Researcher: The target is bacterial ribosome hibernation promoting factor: MDIRIQAIHFDATEQLKAFIQKKLEKLTRFADDIQAAEVVLKVVKPEVSNNKEASIKLKVNGADFFVDKTGNSFEESVDLCIDVLKRKLEKHKEA

The starting design is a 64-residue minibinder: GDEDNRKISSLFEKFEKGILTKEQTRSLLKSVIRNSEYKDYYTDEELDFAFNVVFAGIEHRLAQ

This is the structural model for those sequences.
Amino acid sequence: MDIRIQAIHFDATEQLKAFIQKKLEKLTRFADDIQAAEVVLKVVKPEVSNNKEASIKLKVNGADFFVDKTGNSFEESVDLCIDVLKRKLEKHKEA
Amino acid sequence: GDEDNRKISSLFEKFEKGILTKEQTRSLLKSVIRNSEYKDYYTDEELDFAFNVVFAGIEHRLAQ
Repeated sequence: MDIRIQAIHFDATEQLKAFIQKKLEKLTRFADDIQAAEVVLKVVKPEVSNNKEASIKLKVNGADFFVDKTGNSFEESVDLCIDVLKRKLEKHKEA
Repeated sequence: GDEDNRKISSLFEKFEKGILTKEQTRSLLKSVIRNSEYKDYYTDEELDFAFNVVFAGIEHRLAQ
């Protein structure tokens, strides 16, 4: 699986990128045909809580899956995205 | 800073609402970033990659 992580208008740490990469690699437990994951991180409404958005596009043979989630940290937002993607992959496998 | 992130969020919202075309939004987003403290952080390819992922997510929601 090819993984690309891009921040918009902030500096994502290597530790955050490693966390995201590790979480995405675990999705291979739910599907063996994941080609790529494209992750974008941005701060929305920077003066309020719950303002860390993760947008993930997952490229699978025959389909693309999209999710975006906002949380109090990028790690939380990514975990929320992963939960949705697991369900989408399970549904795709059964179809 | 925070003002630039607010501008970036507003531009994506205007695209979602149909006020701006994708290409208008892309141009304005690049202008905000190139006039910010992150002006030299990204290549145009990196910016286009990131914007395209966000655009695709918006377009997916609009199509549902």

Where do they meet?

Modeller: Binder helix 3 lies across the target's strands, from R4 and Q6 over V40 to F66 and D68. Helix 1 reaches the target loops bearing H9 and P46, and a binder loop meets target H9, F10 and D11. Every structure and binding effect here is computed, not measured.

Researcher: Take E3→D, S9→N and Y38→K. E3 has no stable contact, S9 grazes target V43 to K45, and loop residue Y38 rests on target H9 and F10. Does this variant outperform the start?

Modeller: No, it is predicted to underperform badly. D3 stays uninvolved, while N9 hydrogen-bonds to target K42 and the V43 backbone. However, K38 misses target F10, and binder N5 loses its hydrogen bond to target H9, which may outweigh those gains.

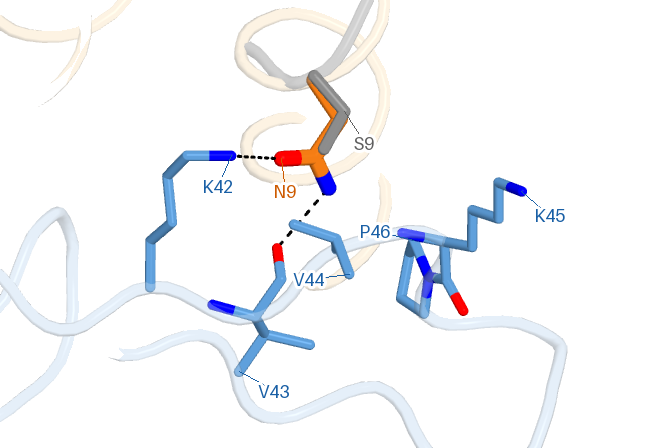
S9→N beside target K42 to P46, with the old side chain gray, the new orange and target residues blue. Throughout, dashed lines are the polar contacts of just the one model drawn; only those that persist from model to model count as bonds in the text.

Researcher: Does Y38→K with A56→G loosen the hold? A56, in helix 3, touches target F66.

Modeller: Yes, the predicted hold is greatly reduced. No reliable bound arrangement emerges, so contacts cannot tell us why.

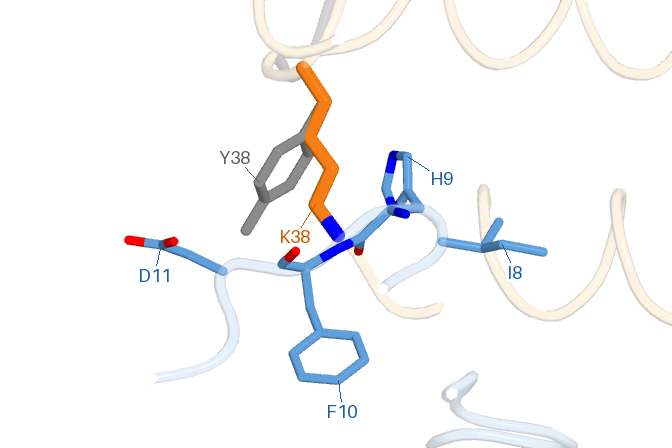
Y38→K overlaid on the earlier pose, near target I8 to D11.

Researcher: Choose beneficial, detrimental or neutral for Y38→R with Y41→S. Y41 touches and hydrogen-bonds to target D11.

Modeller: Strongly detrimental in the prediction. The binder's placement becomes uncertain, perhaps because two rings that cover the target's H9 loop are gone.

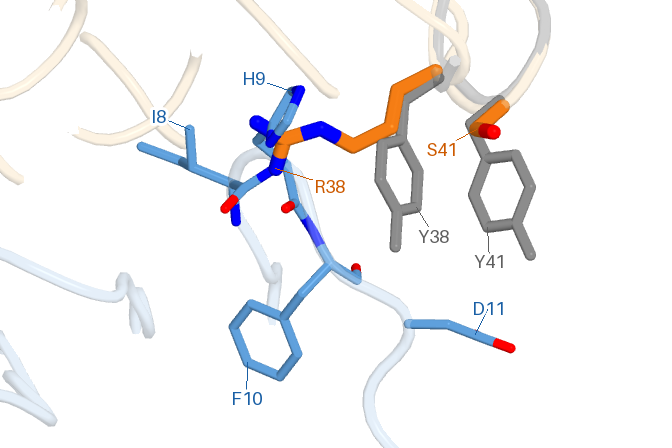
Y38→R and Y41→S overlaid on the earlier pose, near target I8 to D11.

Researcher: Are E45→L, A56→L and R61→M harmful or helpful? E45 and R61, in helix 3, form salt bridges with target R4 and D68.

Modeller: Very harmful, as modelled. There is no dependable pose; plausibly, hydrophobic side chains cannot replace those charge pairs.

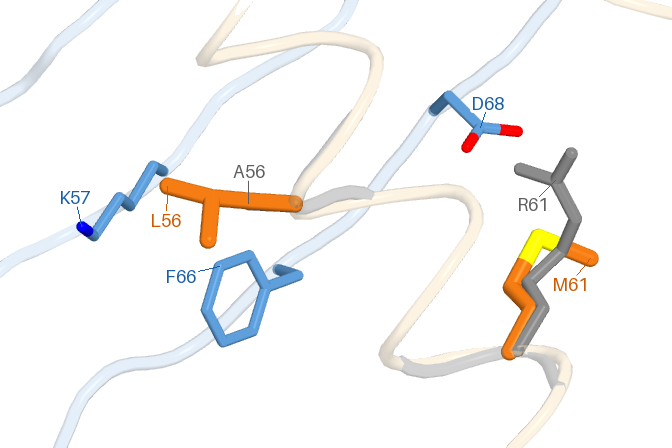
A56→L and R61→M overlaid on the earlier pose, near target K57, F66 and D68.

Researcher: Do D4→G, E45→F and F49→V cost affinity? D4 touches target H9, E45 pairs with target R4, and F49 covers target R4, Q6 and E38.

Modeller: Yes, much predicted affinity is lost, and the complex is unresolved. Removing both a charge partner and a broad ring beside target R4 may contribute.

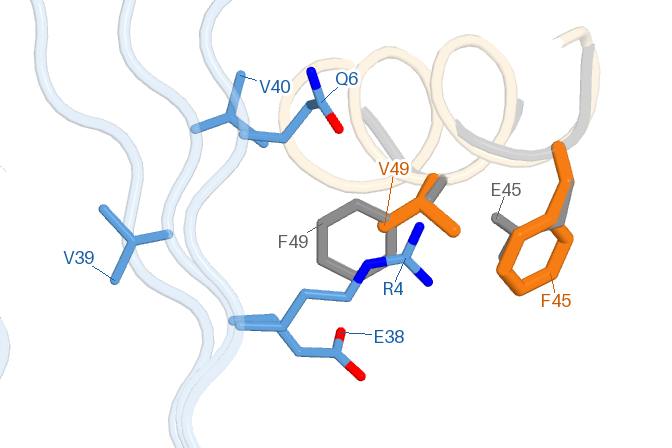
F49→V and E45→F overlaid on the earlier pose, near target R4, Q6 and E38 to V40.

Researcher: Consider N5→A, Y42→L and H60→T. N5 hydrogen-bonds to target H9, Y42 to the target backbone at A7, H9 and F10, and H60 touches target F66. Does this beat the start?

Modeller: No, it is computed to fall far short, with no trustworthy placement. Alanine and leucine side chains cannot supply those hydrogen bonds, a likely cost.

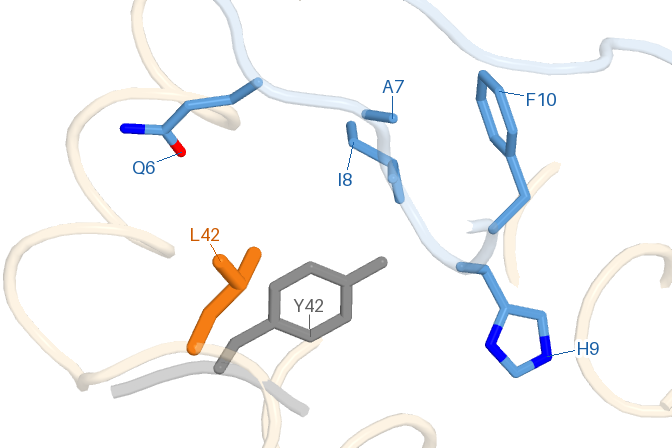
Y42→L beside target Q6 to F10.

Researcher: Do G1→S, S9→N and A56→G weaken the hold? G1 skims target H9, S9 skims target V43 to K45, and A56 meets target F66.

Modeller: No, the predicted hold becomes firmer, making this the current lead. N9 settles against target V44, while S1 and G56 only brush the target. Asparagine's longer reach may help, though no change is isolated.

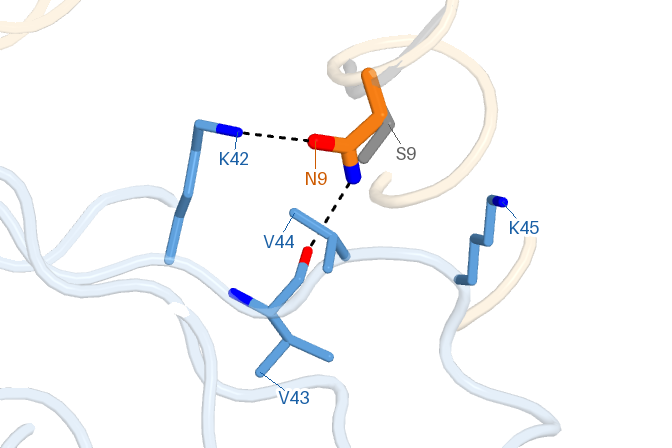
S9→N beside target K42 to K45.

Researcher: How would you label N5→D, N9→S and Y38→R? The old residues contact target H9 and P46, V44, and H9 and F10, respectively.

Modeller: Detrimental, by prediction. D5 keeps its contacts, and R38 even adds a salt bridge to target D11. But S9 withdraws from target V44, binder Y42 loses a backbone hydrogen bond, and binder E45 loses target R4. Those losses seem to dominate.

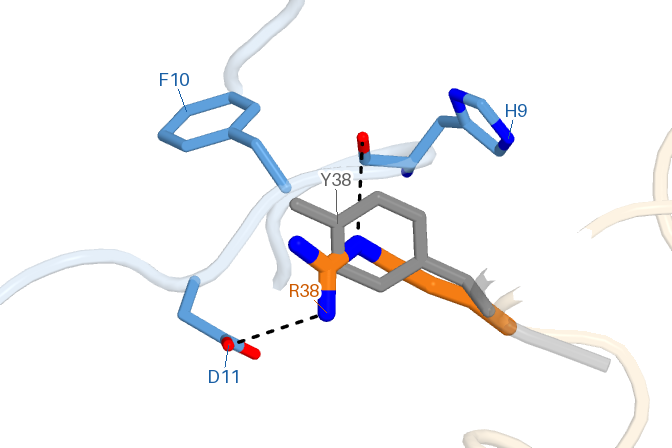
Y38→R beside target H9, F10 and D11.

Researcher: Is S1→E with G57→Y helpful or harmful? S1 grazes target H9, and G57, in helix 3, grazes target F66 and D68.

Modeller: Severely harmful, the prediction suggests. No convincing complex forms; tyrosine may be too large for that space.

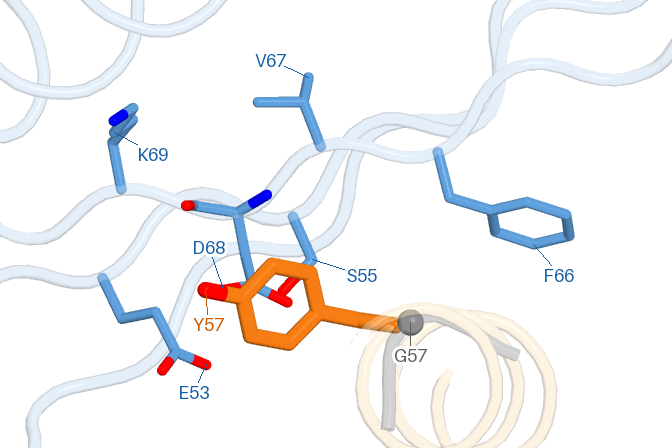
G57→Y overlaid on the earlier pose, near target S55 and F66 to K69.

Researcher: Does D2→M with G57→V lose affinity? D2 touches target P46, close to the similarly negative E47, while G57 has no side chain to offer.

Modeller: No, it gains predicted affinity and becomes the current lead. M2 keeps target P46, and V57 nestles against target F66, V67 and D68. Filling a gap, relieving repulsion, or both could explain it.

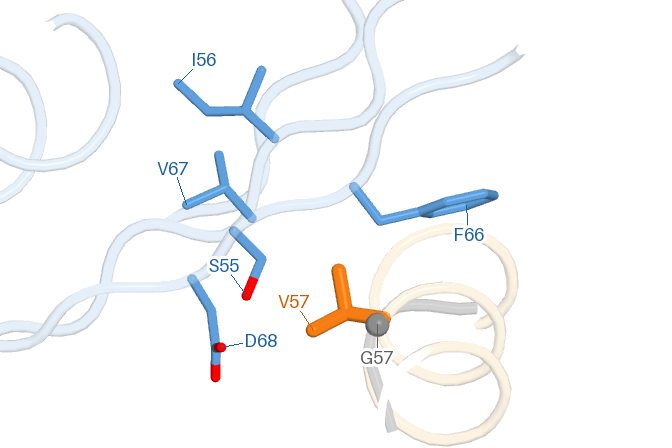
G57→V beside target S55, I56 and F66 to D68.

Researcher: Next are N9→L, A50→S and H60→V. N9 now hydrogen-bonds to target K42 and the V43 backbone, A50 sits against target Q6, I8 and V40, and H60 meets target F66. Is this better than the current lead?

Modeller: No, it is predicted to be far worse. L9 touches target V44 without hydrogen bonds, S50 loses target Q6, and V60 keeps target F66. The missing bonds, or a hydroxyl in a largely hydrophobic spot, may be responsible.

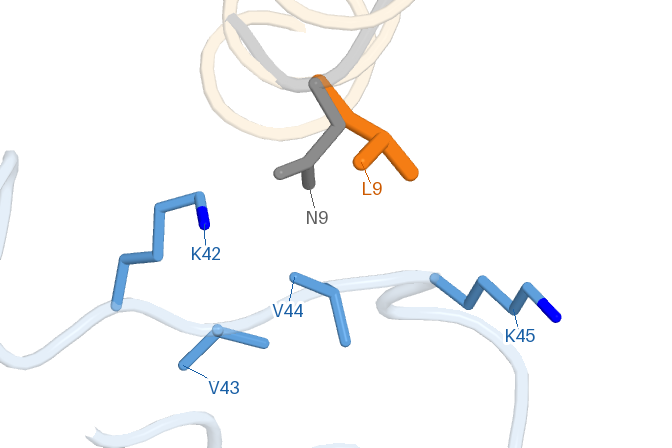
N9→L beside target K42 to K45.

Researcher: Do M2→D, S27→K and Y38→K reduce the hold? M2 touches target P46, S27 in helix 2 has no lasting contact, and Y38 covers target H9 and F10.

Modeller: Yes, the modelled hold is reduced. K27 stays uninvolved, K38 again misses target F10, and binder N5 loses its hydrogen bond. D2 may also restore repulsion with target E47.

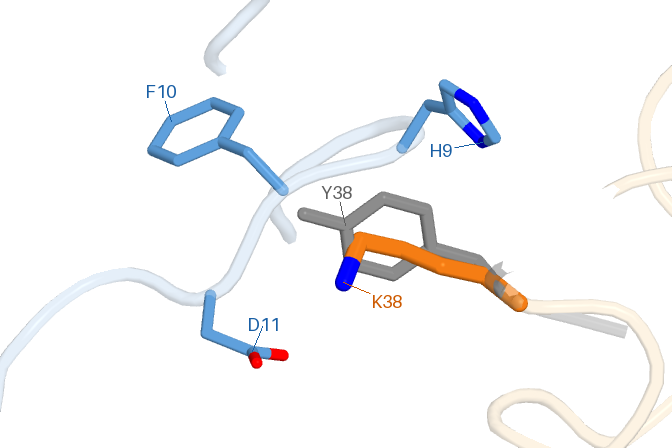
Y38→K beside target H9, F10 and D11.

Researcher: Which label fits Y38→V, at that same loop position, with G56→W? G56 hardly reaches target F66.

Modeller: Strongly detrimental, as computed. W56 lies against target K57 and F66, but binder V53 loses target S55, and V38 misses target F10. Valine may be too short, or tryptophan may displace the helix.

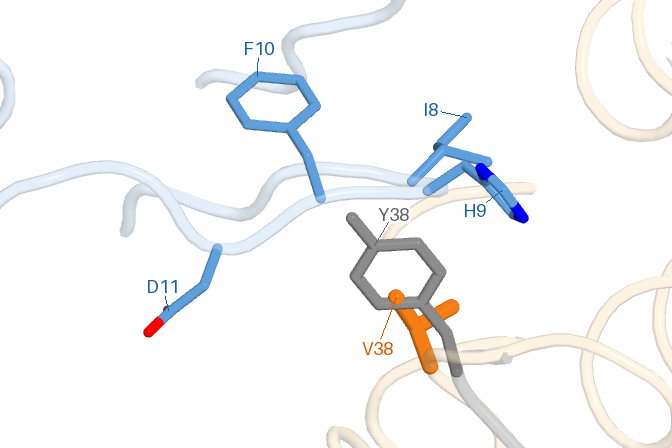
Y38→V beside target I8 to D11.

Researcher: Is M2→R with E37→D harmful or helpful? M2 rests on target P46, and loop residue E37 grazes target H9.

Modeller: Neither, apparently: predicted binding is about equal, and the current lead stays. R2 still touches target P46, while D37 has no stable contact. Methionine itself seems dispensable.

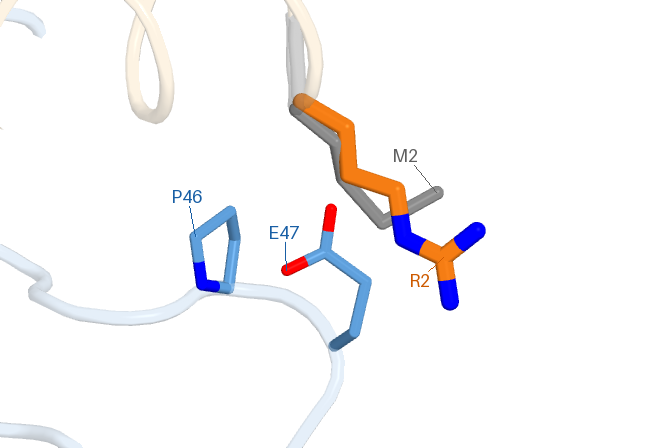
M2→R beside target P46 and E47.

Researcher: Does Y38→L with A50→Y lose affinity? Y38 covers target H9 and F10, and A50 faces target Q6, I8 and V40.

Modeller: Yes, expected affinity drops sharply, leaving no credible pose. Tyrosine may not fit where alanine sits, and losing the ring at 38 could add to that.

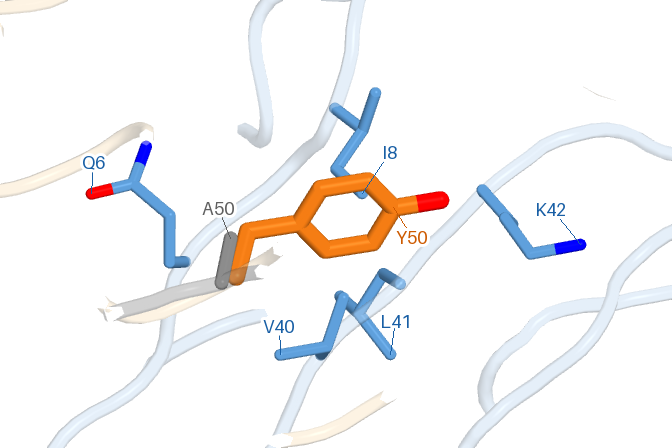
A50→Y overlaid on the earlier pose, near target Q6, I8 and V40 to K42.

Researcher: Does M2→K with E45→Y outperform the current lead? M2 meets target P46, and E45 pairs with target R4.

Modeller: No, it underperforms in the prediction. K2 retains target P46, and Y45 touches and hydrogen-bonds to target R4. Since arginine appears tolerated at binder position 2, the lost salt bridge is the likelier cause.

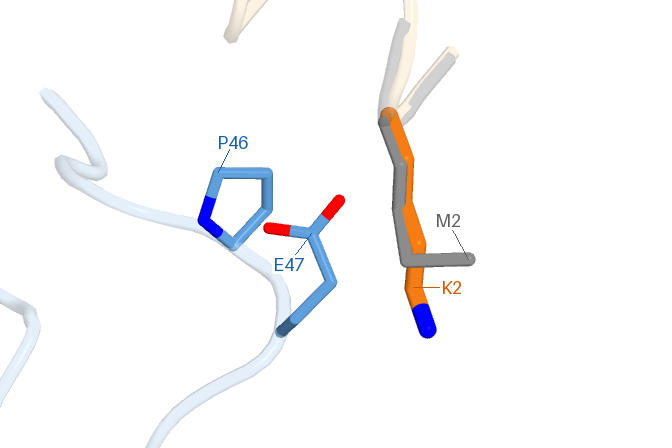
M2→K beside target P46 and E47.

Researcher: Pair M2→K with A50→W instead, replacing the methyl against target Q6, I8 and V40. Does the hold weaken?

Modeller: Yes, the predicted hold is far weaker, and the binder cannot be placed reliably. As with tyrosine, crowding at position 50 is plausible.

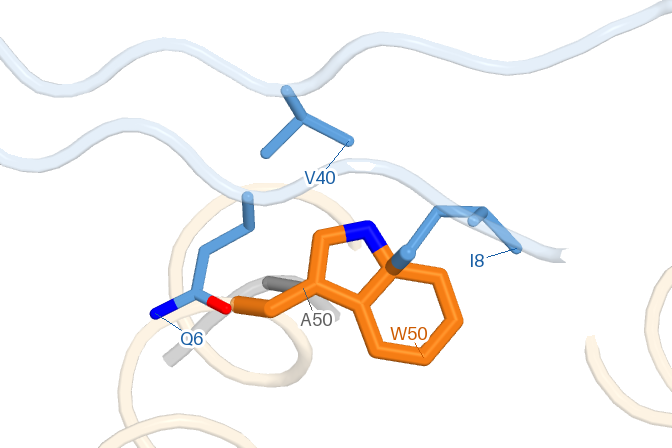
A50→W beside target Q6, I8 and V40.

Researcher: Choose a label for N9→F, V53→I and H60→Y. N9 bonds to target K42 and V43, V53 touches target V40 and S55, and H60 meets target F66.

Modeller: Highly detrimental, by prediction. F9 lies on target V44 and K45 without hydrogen bonds, I53 trades target S55 for E38 and K57, and Y60 adds a hydrogen bond to target K88. Binder Y42, E45 and F49 all lose contacts, suggesting that the added bulk shifts the interface.

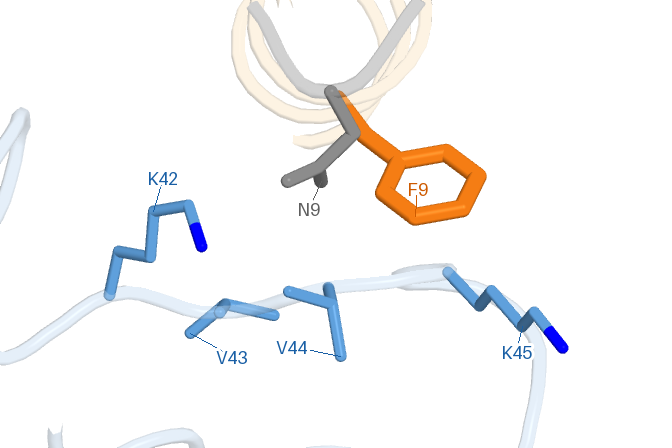
N9→F beside target K42 to K45.

Researcher: Which design is best overall?

Modeller: The one carrying G1→S, D2→M, S9→N, A56→G and G57→V, with a confidently modelled interface and far better predicted binding than the start: SMEDNRKINSLFEKFEKGILTKEQTRSLLKSVIRNSEYKDYYTDEELDFAFNVVFGVIEHRLAQ

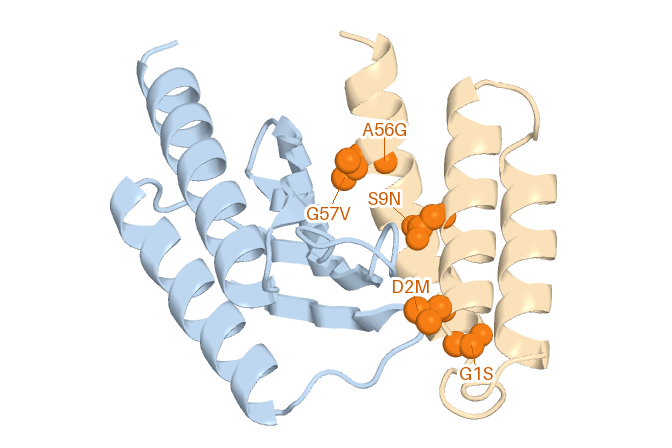
The final complex, target pale blue and binder pale orange, with side chains that differ from the start as orange spheres.

Researcher: What does this target want from a binder?

Modeller: The changes come in groups, so individual roles are inferred. Along the target's H9 loop, the predictions favor binder tyrosines: Y38 and Y41 for packing, and Y42 for hydrogen bonds to the backbone. In helix 1 they favor hydrogen-bonding asparagines at 5 and 9, and no negative charge at 2, near target E47.

In helix 3 they favor F49's broad ring, small residues at 50 and 56, and compact valines at 53 and 57, flanked by E45 and R61 pairing with target R4 and D68. They disfavor bulky rings at 50, 56 or 57, hydrophobic replacements at 9, and giving up the loop tyrosines or salt bridges, even in exchange for new contacts.